The target was a DUF3037 domain-containing protein from Bacteroidota.

Target sequence: MKSCIIYKTFKDEYKIVAQCETSAGYLLAVTPVFIIPVNCSDEDLFSTILKVLNNSTEKVKAPARDDFPELQKKMLIDLQEKSFTKLYTGSTSCEIRVKDKILCIYPNTLLTAGKPRDGLSWIEEDKVVIEENAVNVDNLVLQVKELLGRKYY

Starting minibinder sequence: MSRPRLTAEALLAALEAAIAAARAAGVDDDDEPPSVEGQLEMLERILSGNMSVSLNQMAVMPEEAFDLLEHGDPTSDLAMLEEEHPELAARRRR

The two are predicted to dock like this:
Amino acid sequence: MKSCIIYKTFKDEYKIVAQCETSAGYLLAVTPVFIIPVNCSDEDLFSTILKVLNNSTEKVKAPARDDFPELQKKMLIDLQEKSFTKLYTGSTSCEIRVKDKILCIYPNTLLTAGKPRDGLSWIEEDKVVIEENAVNVDNLVLQVKELLGRKYY
Amino acid sequence: MSRPRLTAEALLAALEAAIAAARAAGVDDDDEPPSVEGQLEMLERILSGNMSVSLNQMAVMPEEAFDLLEHGDPTSDLAMLEEEHPELAARRRR
């Protein structure tokens, strides 16, 4: 399975980061983060999303508990964000998952209403589904932009 | 050797203690600690197979939560947690 997260920040940037499936069965965001302006061409956004999805490798070993504080700090540096709470309240986001030749795009909301510290949750009922072999600029980028334009919180 | 079965009470106590310790040490990167309910919801989603993690939640998780992720039985452990904490059942129905 390949995966990424796309943030659209209120500072008019896309921040796009790959996710890898871990040996513990969860998805973990991995550096590098790609940051491009929202006024980029649709083709630039499309090619960046595909490049990031190709950084999503096969299963990786789940980090040890004691590794997570440093992983968090390094990710915030690469995201160019002061905290995850500020990222979440200053953006909209979606998650892309590609498995079994099906690409899904999930918009995110807050896991807990009014408490961005608790993180994000995808919205299953609003997902967009595309056959991988039919993916092109029009159906991927336009759907990503549509979902990122919604305000769930 | 089998590990002692993790109870909902032990998991909740570990989550509360880890949040309090992170707050006391000032090591959380945000001004506000996560809620125990939010950490339980993330664990439930991981165990049910719906599973992006928040790095800022994982950074304050106790060893008991990592043990649950590695060794837990999602069907049994989730049912036990909901039985002891009915507020969690409302979140699963979404």

All structures and effects on binding described here were computed from predicted interfaces, and none was measured.

The first mutant carried Q57Y, in the binder's third helix. Against the target, it was predicted to perform worse than the reference (the best design so far, here the starting one). Like the glutamine, the tyrosine lay against target D118 and hydrogen-bonded to its backbone. Nearby, however, binder D28, E32 and P34 lost interactions with target R117, and binder R23 approached that like charge. The ring may have been awkward to accommodate, and it was not kept.

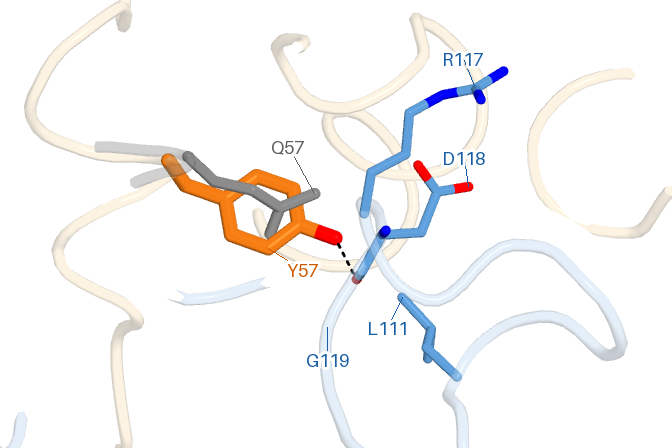
Q57Y beside target L111, R117, D118 and G119, with the old side chain gray, the new one orange and target residues blue. These views use one predicted model apiece and draw its polar contacts as dashes; the discussion ignores those that don't recur across predictions.

The paired changes G38K and I46L, both in the second helix, seemed to hurt predicted binding severely. G38 had sat just within reach of target L111, T112 and D118, while I46 had rested on target Y26. The mutant could not be placed reliably on the target. A long lysine may not have fitted where glycine had been, but the leucine could also have contributed.

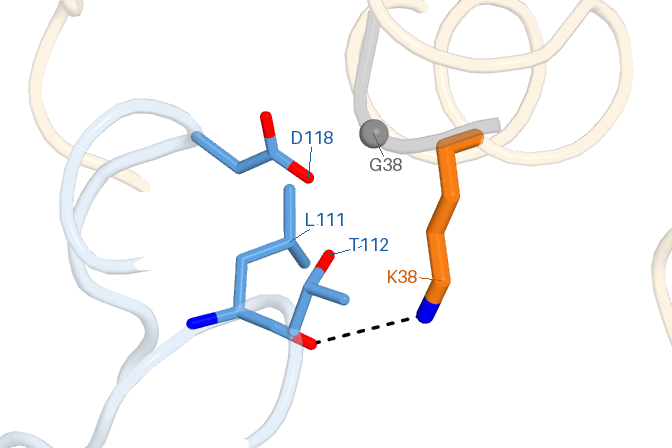
G38K with target L111, T112 and D118.

For L55Y, in the third helix, the prediction was essentially unchanged binding. The leucine had nestled among target F68, L71, Q72, M75 and F84. Tyrosine kept these neighbours, reached target L28 and A29, and hydrogen-bonded to the A29 backbone. This largely hydrophobic pocket apparently had room for a ring without rewarding it, so leucine stayed. Binder D28, E32 and P34 lost the same R117 interactions as with Q57Y, suggesting that those losses alone need not be costly.

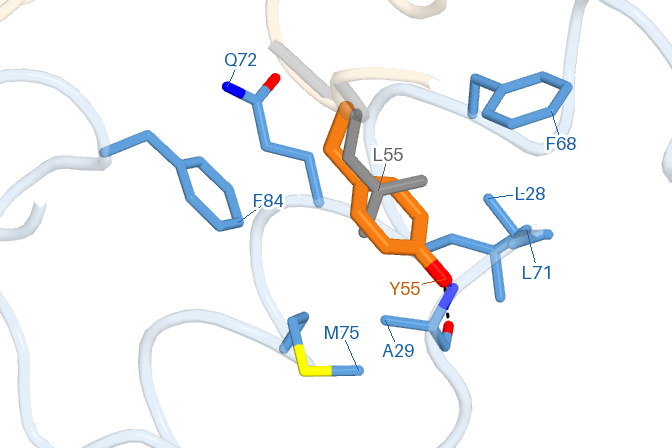
L55Y among target L28, A29, F68, L71, Q72, M75 and F84.

The form carrying S52L and F66Y performed worse than the reference in the model. In the loop before the third helix, S52 had hydrogen-bonded to target E95; leucine could not, and leaned on target L120 and S121 instead. In the fourth helix, tyrosine preserved the contacts of F66 with target R65 and F68. The missing hydrogen bond was a plausible cause, although neither mutation was tested alone.

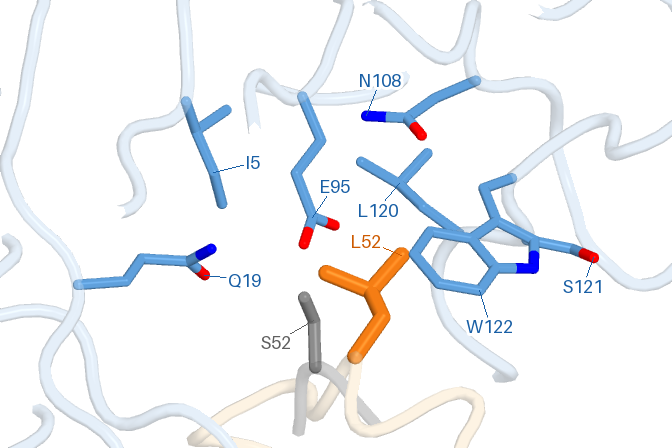
S52L near target Q19, E95, L120, S121 and W122.

The F66M change seemed to do nothing for predicted binding. Methionine covered target R65 and F68 as phenylalanine had, and the only loss was the packing of binder S35 against target K115. A flexible hydrophobic side chain could evidently stand in for the ring, but the reference kept F66.

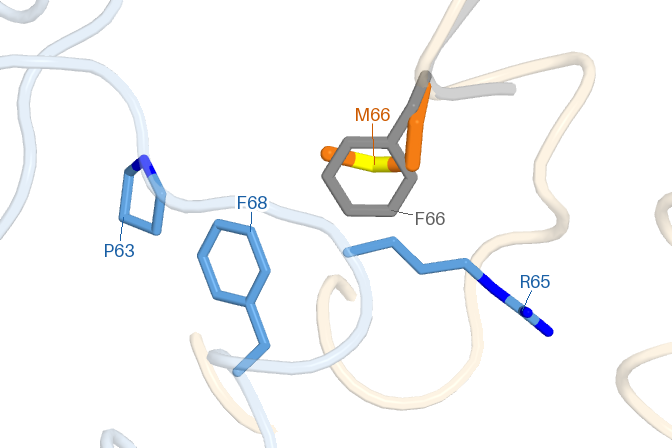
F66M next to target P63, R65 and F68.

The loop mutation S54M was also expected to leave binding about the same. Serine had only grazed target Y88, D118, G119 and L120, whereas methionine settled against L120. Binder V53 gained target L28, but binder M51 lost its backbone pairing with target L27, and binder N50 and M58 left target W122 and Y26, respectively. Gains and losses may have cancelled, and serine remained.

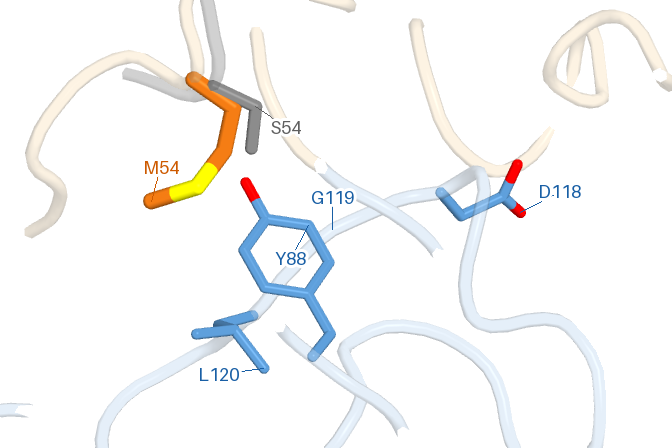
S54M with target Y88, D118, G119 and L120.

Against the target, the mutant combining S35R and G38V was predicted to fall below the reference. The loop residue S35 had touched target K115 and hydrogen-bonded to target D118 through both backbone and side chain. Arginine gave all this up and merely brushed target T112, despite a charge that might have suited D118. Valine made contact with target L111 and D118, while binder E41 lost L111. Losing the serine's bonds or crowding position 38 could each explain the decline.

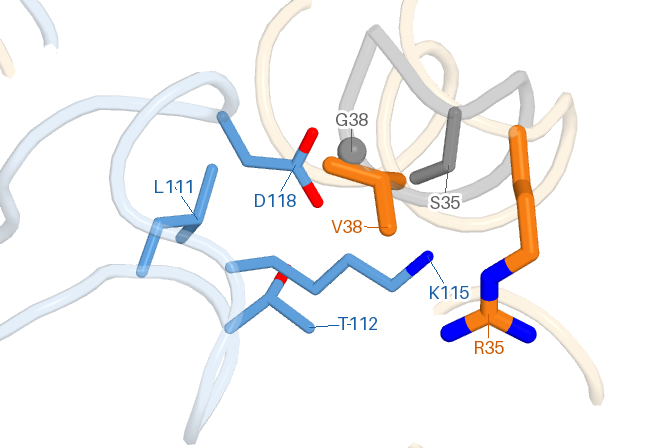
G38V and S35R beside target L111, T112, K115 and D118.

The P34L change, in the same loop, appeared to hurt modelled binding. Leucine lay against target R117 just as proline had. Binder N56 traded packing against R117 for a hydrogen bond to its backbone, and binder A59 lost target F68. These small shifts did not clearly explain the result; perhaps proline's rigidity helped shape the loop.

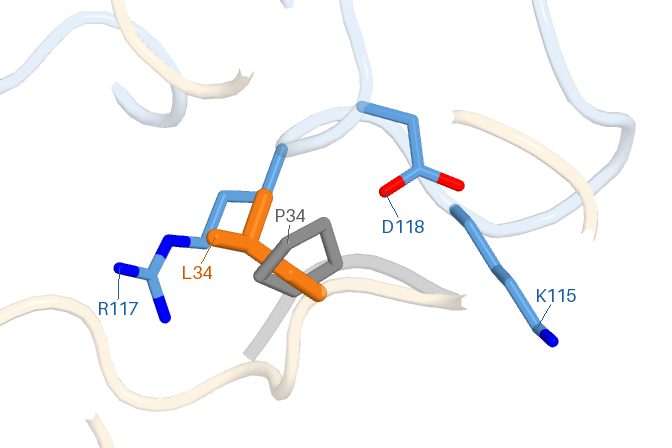
P34L near target K115, R117 and D118.

Together, E41M and F66W were expected to weaken binding. In the second helix, methionine kept the glutamate's contact with target L111. Tryptophan stayed against target R65 but exchanged target F68 for A64. Phenylalanine, tyrosine and methionine had all reached F68, so the larger ring may have fitted less well, though its effect could not be separated from that of E41M.

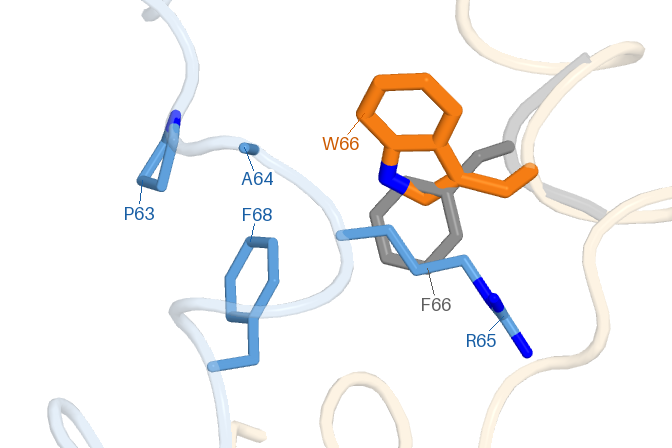
F66W with target P63, A64, R65 and F68.

The D29W form was predicted to do worse than the reference. The aspartate, in the binder's acidic loop, had hydrogen-bonded to target Q72, while tryptophan found no lasting partner. New salt bridges from binder E32 to target R117 and from binder E37 to target K115 did not compensate. A large hydrophobic ring probably had little to offer in this polar stretch.

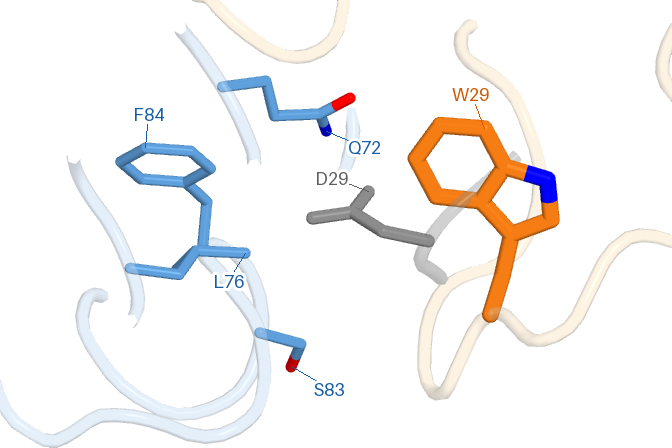
D29W near target Q72, L76, S83 and F84.

Pairing P34W with S54H seemed to harm predicted binding. Tryptophan retained the proline's contact with target R117. Histidine engaged more closely than serine had, fitting against target Y88, G119 and L120 and hydrogen-bonding to the L120 backbone. Yet binder S35 lost target K115 and its backbone bond to target D118, and binder I46 left target Y26. As with P34L, replacing proline may have unsettled the loop, but the histidine could have shared the blame.

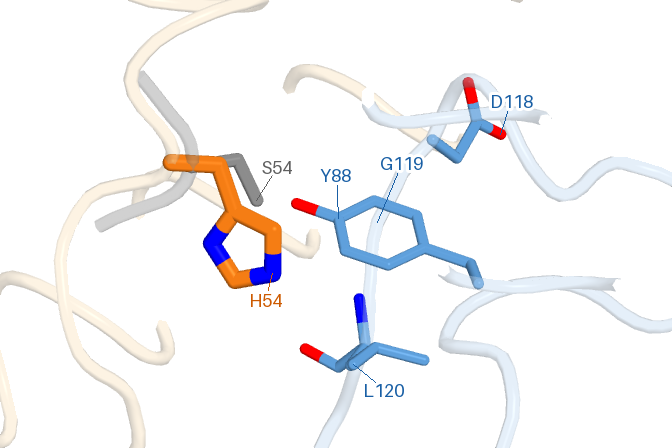
S54H among target Y88, D118, G119 and L120.

By the prediction, R91S in the sixth helix left binding much as it was. Neither arginine nor serine made a persistent contact with the target, and nothing shifted elsewhere, as suited a position outside the interface. The starting design remained the reference.

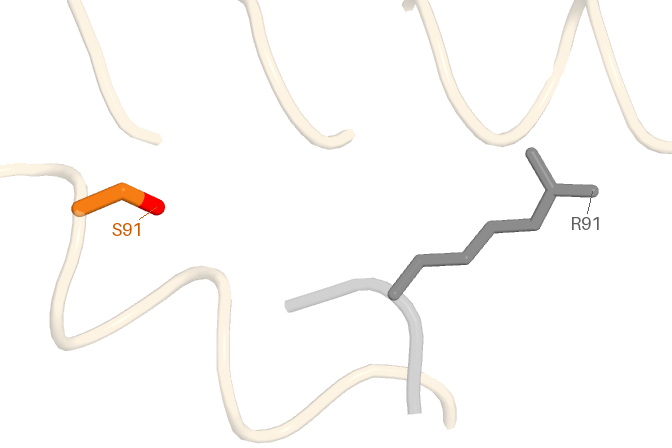
R91S, with the old binder superposed on the new pose and no target residue close enough to show.

The mutant with M51A and Q57V was predicted to outperform the reference. Alanine preserved the methionine's backbone pairing with target L27, which needed no long side chain. Valine still lay against target D118, though without the glutamine's hydrogen bond. Binder S52 gained a hydrogen bond to target R97, binder V53 reached target L28, and binder D30 met target K86, while D28, E32 and P34 again lost their R117 interactions. Smaller side chains may have let this segment seat better, but neither mutation could be credited alone. Both were carried forward in the new reference.

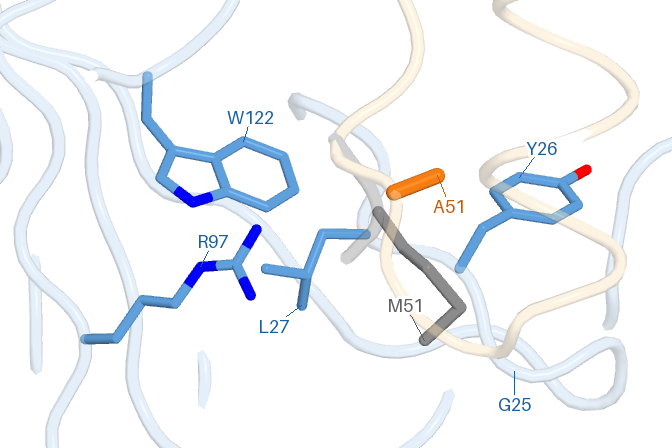
M51A with target G25, Y26, L27, R97 and W122.

On that background, the P33I change seemed to help predicted binding. Proline had only skimmed target R117, whereas the isoleucine's backbone hydrogen-bonded to it. The loop also rearranged: binder D31 bonded through its backbone to target T85, and binder E32 engaged target S83. Meanwhile, binder D30 lost target K86 and binder L55 lost target L71. Since the isoleucine side chain gained no packing, the benefit probably came from a different loop conformation. This mutant became the reference.

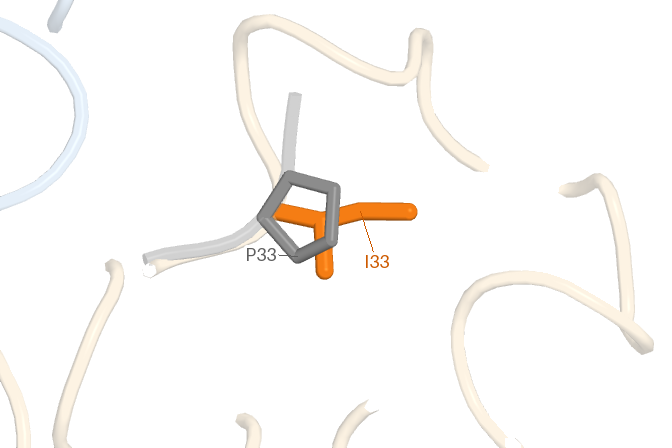
P33I, with no target residue close enough to show.

The loop mutations S35K and N50Q were expected to weaken binding sharply. S35 had held target K115 and D118, and N50 had leaned on target W122, but the mutant yielded no trustworthy complex from which to read new contacts. As with S35R, a long basic residue may have failed to replace the serine's short hydrogen bond, although N50Q could not be excluded. Neither was kept.

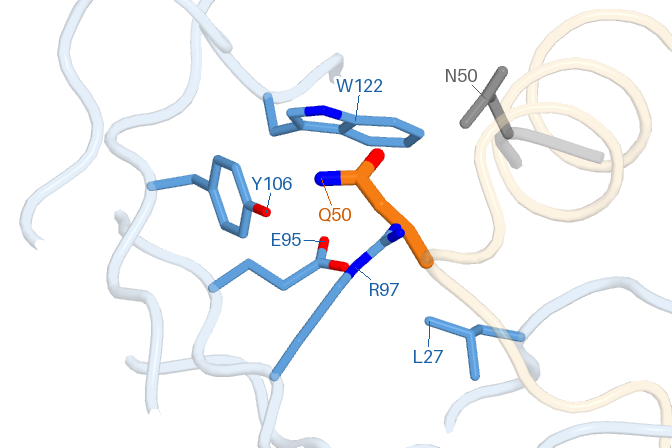
N50Q, superposed on the earlier design's pose, near target L27, E95, R97, Y106 and W122.

The form combining R45H and E84A performed on a par with the reference in the model. In the second helix, R45 had lain along target L111 and hydrogen-bonded to target S121; histidine scarcely reached either. Binder position 84, in the fifth helix, made no stable contact before or after. Binder M58 regained target Y26, which may have offset the loss, or the arginine may have mattered little. The reference stood.

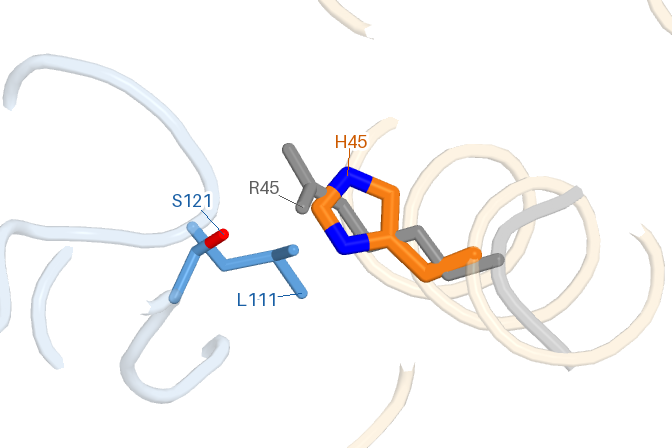
R45H beside target L111 and S121.

The E63Q change, in the fourth helix, appeared to make no difference to predicted binding. Glutamate had been only marginally in touch with target R65, and glutamine rested against it more closely. With no salt bridge to lose, the charge was apparently dispensable, and the mutation was not adopted.

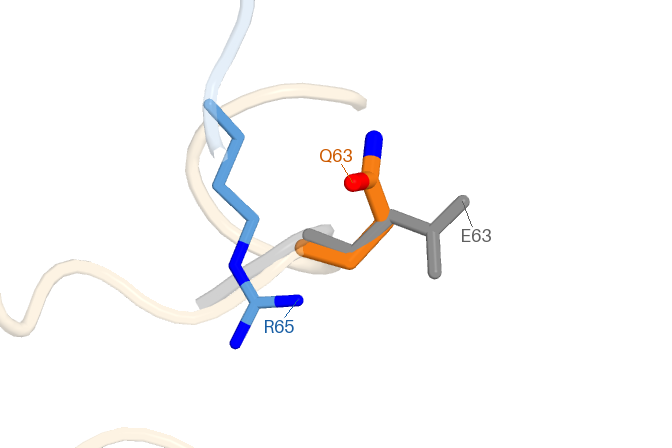
E63Q next to target R65.

The best design overall therefore carried P33I, M51A and Q57V. It had a confidently modelled interface and was predicted to bind better than the starting design.

Final sequence: MSRPRLTAEALLAALEAAIAAARAAGVDDDDEIPSVEGQLEMLERILSGNASVSLNVMAVMPEEAFDLLEHGDPTSDLAMLEEEHPELAARRRR

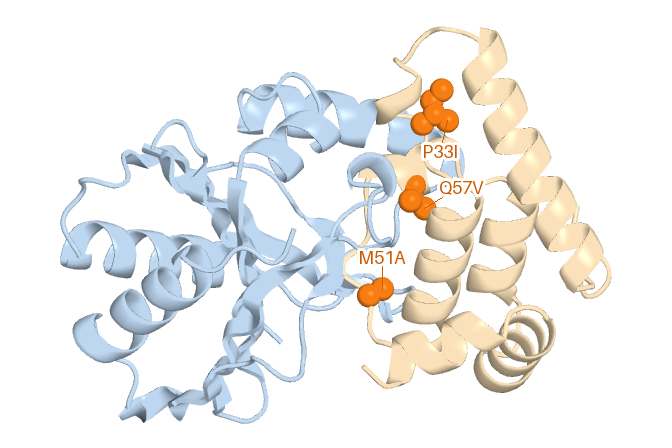
The final complex, with the target pale blue, the binder pale orange and the side chains that differ from the start as orange spheres.

The predictions favored a binder that joined hydrophobic contacts to well-placed backbone hydrogen bonds. Binder position 55 filled the pocket formed by target F68, Q72, M75 and F84, with leucine or tyrosine. Position 66 covered target R65 and F68, with phenylalanine or methionine. Positions 51 and 53 paired their backbones with target L27, while I46 and V53 covered target Y26. Compact side chains at 51 and 57 were favored as a pair.

On the polar side, the predictions favored keeping serine at binder position 35 for target D118, and at 52 for target Q19, E95 and R97. The loop meeting target S83, T85 and R117 did best with isoleucine at 33 and proline at 34. Changes at 63 and 91, or at 45 and 84 together, offered little.

The mutations to avoid, as modelled, were tryptophan at 29, leucine at 34 and tyrosine at 57. Long basic residues at 35 and replacements for G38 were also suspect, although they were only tried alongside other mutations. Extra contacts from a larger side chain did not by themselves predict better binding.